Mutating a nanobody against a RelE/ParE family toxin

The target was a RelE/ParE family toxin from a type II toxin-antitoxin system of Alphaproteobacteria: MNVRFHSRALSDLQSIHDWIAEDSPRAADNVILRIDQSISLLESFPRIGRTGLVEETREIAVPNTPYVVVYSEPDAFEIWVLRVIHGRQKYPPDGGNA

The starting binder was a nanobody of 122 residues: DVQLVESGGGSVQAGGSLRLSCAASGRTSGIKAMAWFRQAPGKEREFVVAILIRNGYTSYADSVKGRFTISVDNAKDTVYLQMNSLKPEDTAVYYCAASVFPSGSTGLEKYWGLGTQVTVSS

The site on the toxin ran along a helix from Arg34 to Ser44, continued into a loop carrying Phe45, Ile48 and Arg50, and took in a stretch from Ile60 to Pro63. The nanobody met it with all three of its variable loops (CDR1, CDR2 and CDR3) and part of its framework. Residues are numbered sequentially along each chain, not by an antibody scheme.

All structures and effects here come from a prediction model, and real binding may differ. Each step mutated the best design so far, called the parent sequence, and was compared with it.

The first step paired A35M with L52V, and predicted binding was sharply reduced. In the parent sequence, Ala35 of CDR1 sat against the toxin's Phe45, while Leu52 of CDR2 lay across its Gln37, Ser40 and Leu41. The variant could not be placed reliably on the target. Methionine may have crowded the ring, or the shorter valine may have left a gap. Neither was kept.

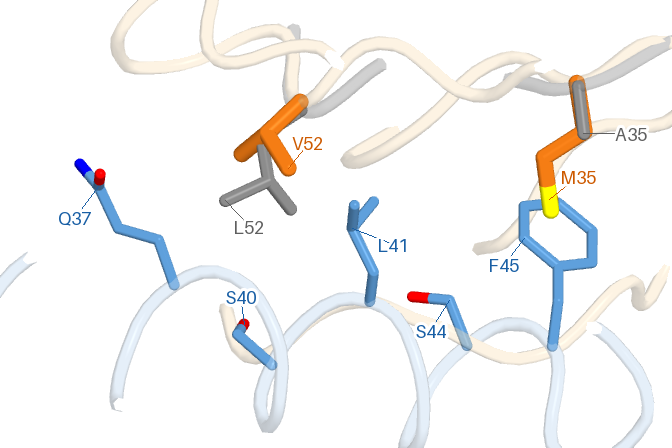
L52V and A35M, overlaid on the parent's pose near toxin Gln37, Leu41 and Phe45, with old side chains in gray, new ones in orange and target residues in blue. Throughout, dashed lines are the polar contacts of just the one model drawn; the text goes by what most predictions agree on, which may be fewer bonds.

Next came A35P, I51H, L52K and A98Y, together expected to make a much weaker binder. Again no dependable binding mode emerged. Proline removes a backbone hydrogen bond donor, and lysine would bring a charge to where the binder's Leu52 had met the toxin's nonpolar Leu41. Ile51 and Ala98 had only grazed the target, though replacing them could have disturbed the nanobody's fold. The set was dropped.

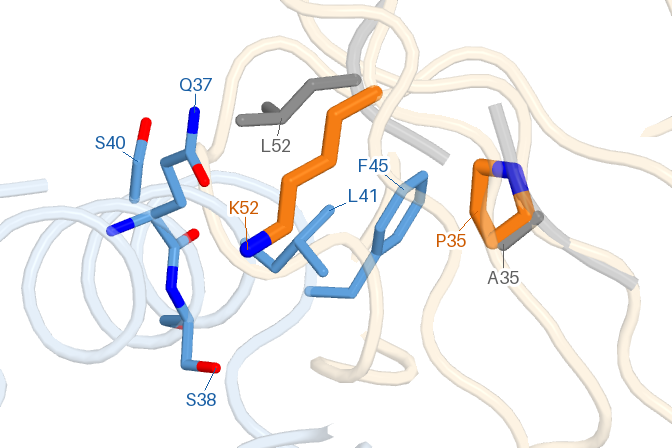
L52K and A35P, overlaid on the parent's pose beside toxin Gln37, Ser40, Leu41 and Phe45.

With N55D and K110Q, predicted binding improved. Asn55 in CDR2 had hardly reached the toxin's Gln37, whereas aspartate, a good acceptor, formed a hydrogen bond with it. In CDR3, Gln110 preserved the lysine's contact with toxin Phe45 and added a hydrogen bond to the backbone of toxin Ser44. Either bond could account for the gain, and both mutations entered the parent sequence.

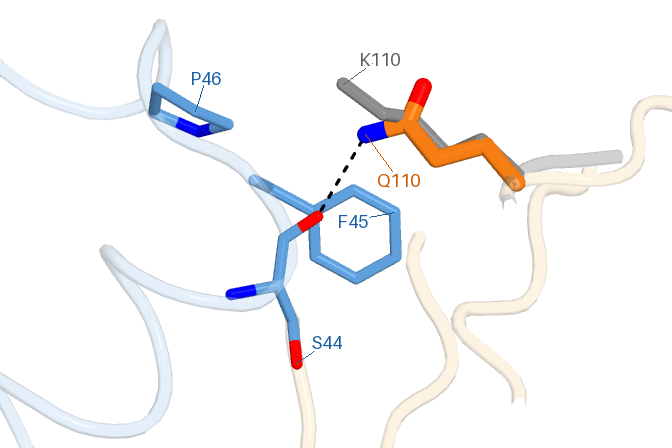
K110Q with toxin Ser44, Phe45 and Pro46.

Y57F, in CDR2, was expected to enhance affinity. The tyrosine had rested on the toxin's Arg34, Gln37, Ser38, Leu41 and Pro63, hydrogen bonding to Ser38 and the Arg34 backbone. Phenylalanine gave up those bonds but retained all the packing. Elsewhere, the binder's Ala50 settled against toxin Leu41, and framework Asp62 gained a salt bridge to toxin Arg50. Burying a hydroxyl costs it its bonds to water, so its removal may have cost little while letting the nanobody seat better. Phe57 was carried forward.

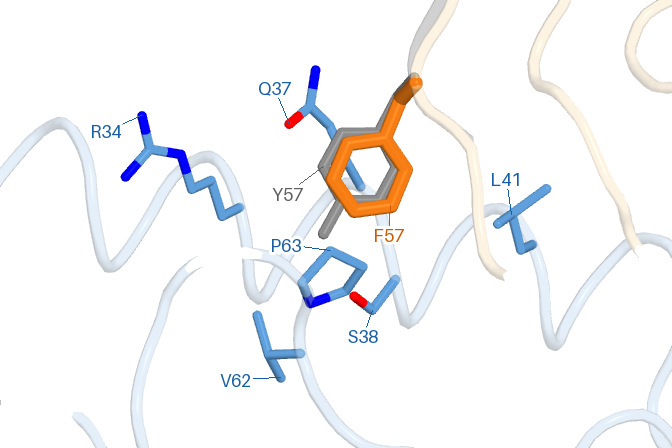
Y57F among toxin Arg34, Gln37, Ser38, Leu41 and Pro63.

G107E left predicted binding essentially unchanged. Glycine and glutamate alike only brushed the toxin's Met1 from this CDR3 position. The binder's Lys32 lost its hydrogen bond to the backbone of toxin Ser40, at no evident overall cost. The parent sequence stayed as it was.

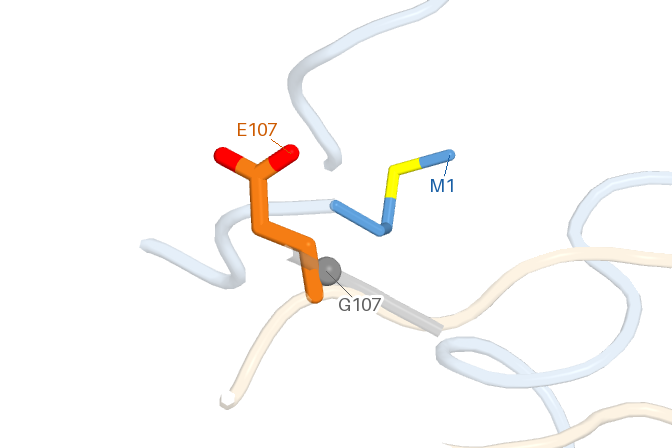
G107E near toxin Met1.

The combination of A33G and F57W was predicted to be very harmful, and it yielded no trustworthy complex. Tryptophan may have been too large for the space Phe57 filled. Alternatively, glycine may have loosened CDR1 where Ala33 lightly touched the toxin's Leu41, Ser44 and Phe45. Both were discarded.

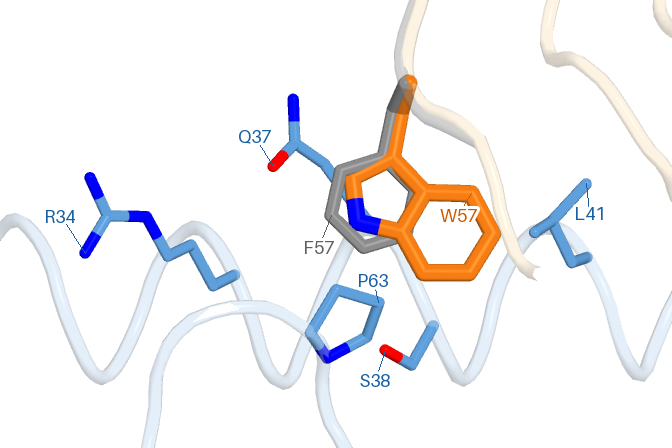
F57W, overlaid on the parent's pose with toxin Arg34, Gln37, Ser38, Leu41 and Pro63.

A step combining K32R, S59E, A97T and L108Q greatly reduced predicted binding. Lys32 in CDR1 had formed a salt bridge with toxin Glu43 and a hydrogen bond to the Ser40 backbone, but arginine, despite its matching charge, held no lasting contact. Thr97 still met toxin Phe45, while framework Phe37 lost its hold on that ring. There were gains too: Glu59 leaned on toxin Ile60 and Pro63, Gln108 traded packing on Glu43 for a bond to its backbone, and the binder's Ala33 and Ala50 closed on Phe45. The losses plausibly outweighed them, though no single mutation can be blamed, and none was kept.

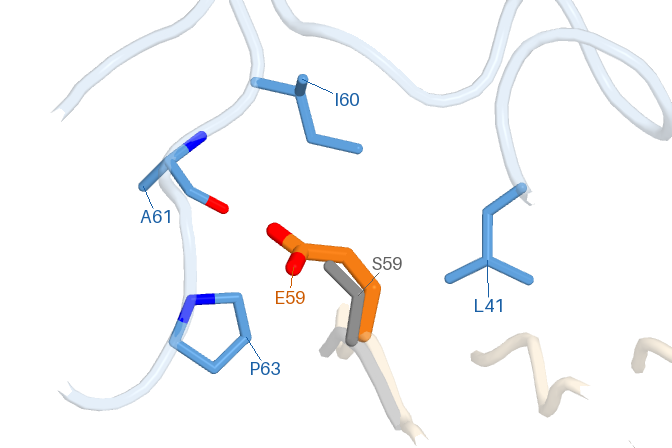
S59E with toxin Leu41, Ile60, Ala61 and Pro63.

F57N with A98W was expected to give a far weaker binder, and the model could not settle on how it docked. Small, polar asparagine seems a poor substitute for a ring spanning the toxin's helix and Pro63. Tryptophan also added considerable bulk in CDR3, where Ala98 had only skimmed toxin Phe45. The pair was rejected.

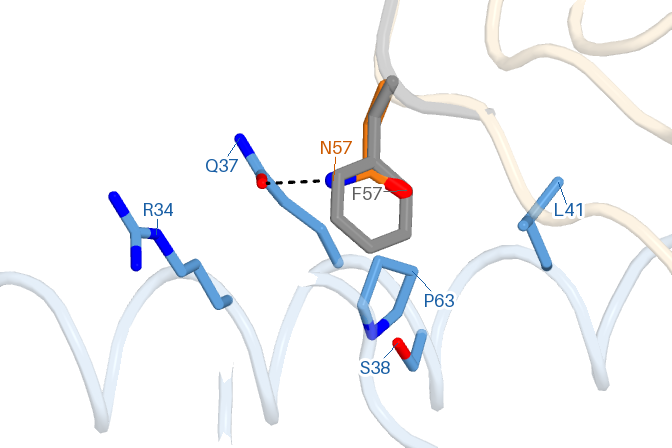
F57N with toxin Arg34, Gln37, Ser38, Leu41 and Pro63.

S103T was predicted to be harmless but brought no benefit. Neither serine nor threonine at this CDR3 position made a persistent contact with the toxin, so the extra methyl group presumably had nothing to engage. Serine stayed.

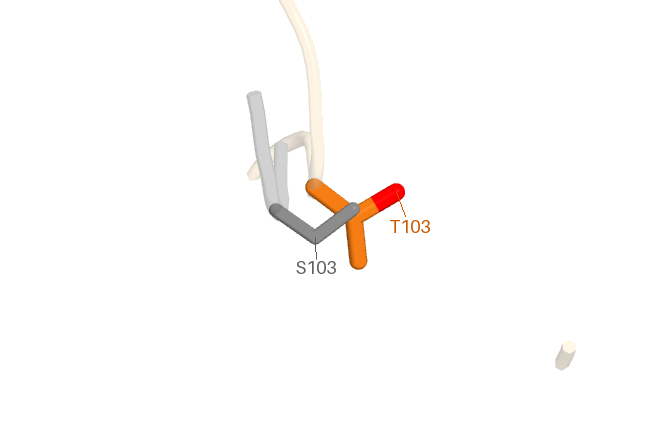
S103T, with no toxin residue close enough to be drawn.

R54K, T58A, P102R and G107E together improved predicted binding, and all four joined the parent sequence. Their own contacts do not explain why. Lys54 in CDR2, and Arg102 and Glu107 in CDR3, had no stable partner on the toxin, and Ala58 grazed its Pro63 just as threonine had. Framework Phe37 did gain packing against toxin Ile48, which suggests an indirect effect on how the nanobody sat.

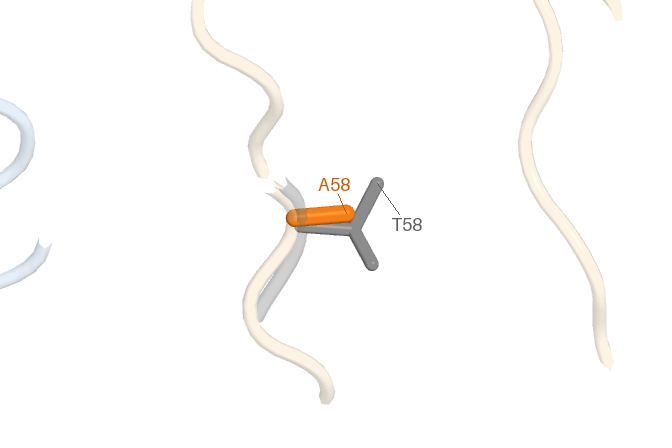
T58A, with no target residue within drawing range.

After G30A, predicted binding was about the same. This CDR1 position made no regular contact with the toxin before or after, and the loop appeared to tolerate losing glycine's flexibility. The mutation was not adopted.

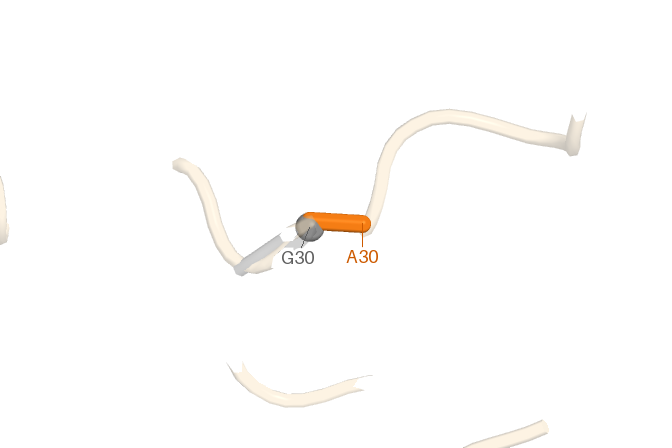
G30A, with no toxin residue near enough to show.

F57T was expected to reduce affinity severely. Threonine touched the toxin's Gln37 and hydrogen bonded to it, but no longer packed against Arg34, Ser38, Leu41 or Pro63. The binder's Phe37 also came away from toxin Ile48, and new packing of Ala33 on toxin Phe45 and Asp55 on toxin Gln37 did not compensate. Because this mutation came alone, it gave direct evidence that the broad ring was worth more here than a short polar side chain with a hydrogen bond. Phe57 remained.

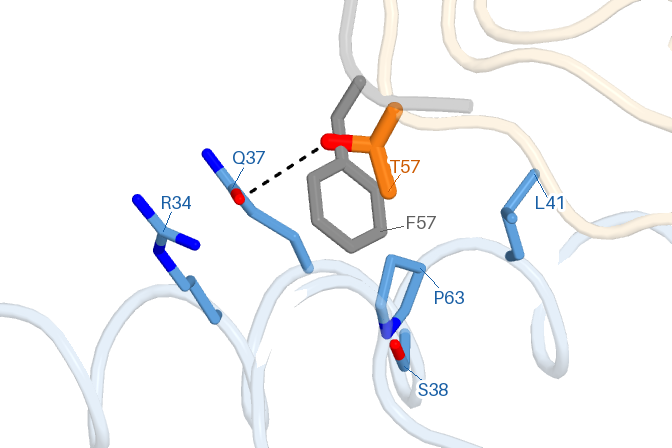
F57T beside toxin Arg34, Gln37, Ser38, Leu41 and Pro63.

Pairing F57V with S99I was predicted to be highly harmful, leaving no reliable complex to inspect. Valine is nonpolar but probably lacked the reach of phenylalanine. In CDR3, an isoleucine side chain could not reproduce the hydrogen bond from Ser99 to toxin Ser44. Either could have contributed, and neither was retained.

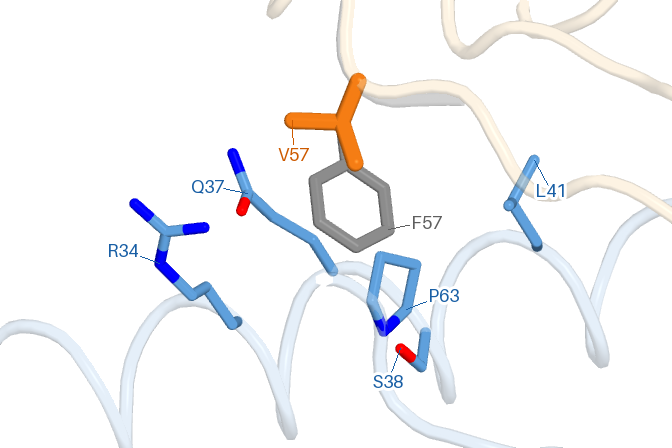
F57V, overlaid on the parent's pose among toxin Arg34, Gln37, Ser38, Leu41 and Pro63.

S99M on its own reduced predicted binding by a wide margin. Methionine still lay against the toxin's Ser44 and Phe45, but the hydrogen bond to Ser44 was gone. Although the binder's Ala33 gained contact with Phe45, its Lys32 lost the bond to the Ser40 backbone, and its Phe37 and Ala50 parted from toxin Ile48 and Leu41, respectively. Such scattered losses suggest that the longer side chain wedged the surfaces apart. Ser99 was kept.

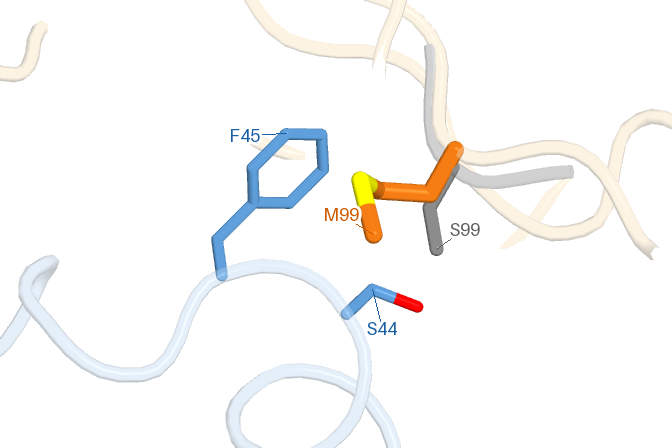
S99M with toxin Ser44 and Phe45.

The set G30A, G56L, S103P and S105T left predicted binding about where it was. These positions spanned all three CDRs, yet none engaged the toxin consistently in either version, which may be why even leucine and proline were tolerated. The parent sequence stood.

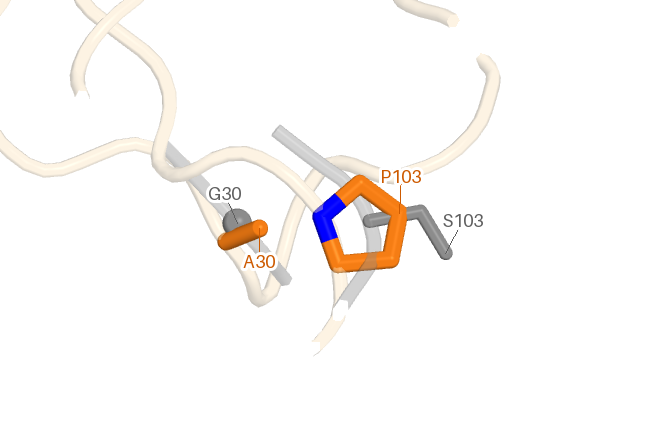
G30A and S103P, with no target residue close enough to appear.

A variant carrying K32Q, A33I, A35M and A58D was expected to be a much weaker binder, and its placement was uncertain. Neutral glutamine could not maintain the salt bridge from Lys32 to toxin Glu43. Isoleucine and methionine added bulk beside toxin Phe45, and aspartate put a charge near toxin Pro63. These possible causes could not be separated, and the variant was set aside.

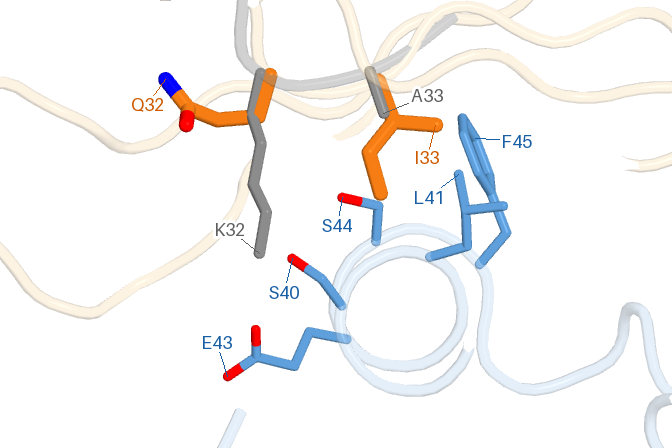
K32Q and A33I, overlaid on the parent's pose near toxin Ser40, Glu43, Ser44 and Phe45.

With A33F and D55H, predicted binding fell steeply, and no credible docking was found. Phenylalanine may not have fitted where Ala33 bordered the toxin's Leu41, Ser44 and Phe45, while histidine may have broken the hydrogen bond from Asp55 to toxin Gln37. Neither was carried forward.

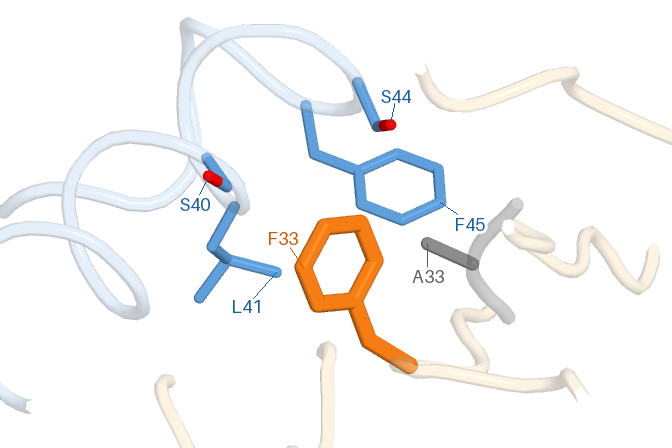
A33F, overlaid on the parent's pose with toxin Ser40, Leu41, Ser44 and Phe45.

The best design overall carried R54K, N55D, Y57F, T58A, P102R, G107E and K110Q. Its interface was modelled with confidence, and it was expected to be a far stronger binder than the starting nanobody.

Its sequence was: DVQLVESGGGSVQAGGSLRLSCAASGRTSGIKAMAWFRQAPGKEREFVVAILIKDGFASYADSVKGRFTISVDNAKDTVYLQMNSLKPEDTAVYYCAASVFRSGSTELEQYWGLGTQVTVSS

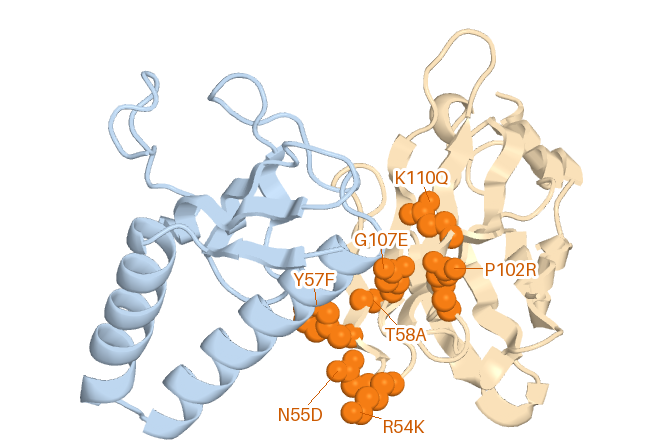
The final complex, with the toxin in pale blue, the nanobody in pale orange and side chains that differ from the start as orange spheres.

For this target, the predictions favored a binder that covered two largely nonpolar patches. At the toxin's helix and Pro63, they favored phenylalanine at binder position 57, with Leu52 and Ala50 alongside on toxin Leu41. At the toxin's Phe45 and Ile48, the best design used the framework rings Phe37 and Phe47, with small Ala35 and Ala97 leaving room for Phe45. Polar contacts completed the interface, each from binder to toxin: Lys32 to Ser40 and Glu43, Asp55 to Gln37, Asp62 to Arg50, and Ser99 and Gln110 to Ser44.

The clearest things to avoid were trading the ring at binder position 57 for a short polar side chain, and replacing the small, hydrogen bonding Ser99 with a long nonpolar one. Replacing Lys32 or Leu52, or enlarging the alanines at 33, 35, 97 and 98, also looked unfavorable, though these were tested only in combinations. Binder positions 30, 56, 103 and 105 accepted the substitutions tried with little effect on predicted binding.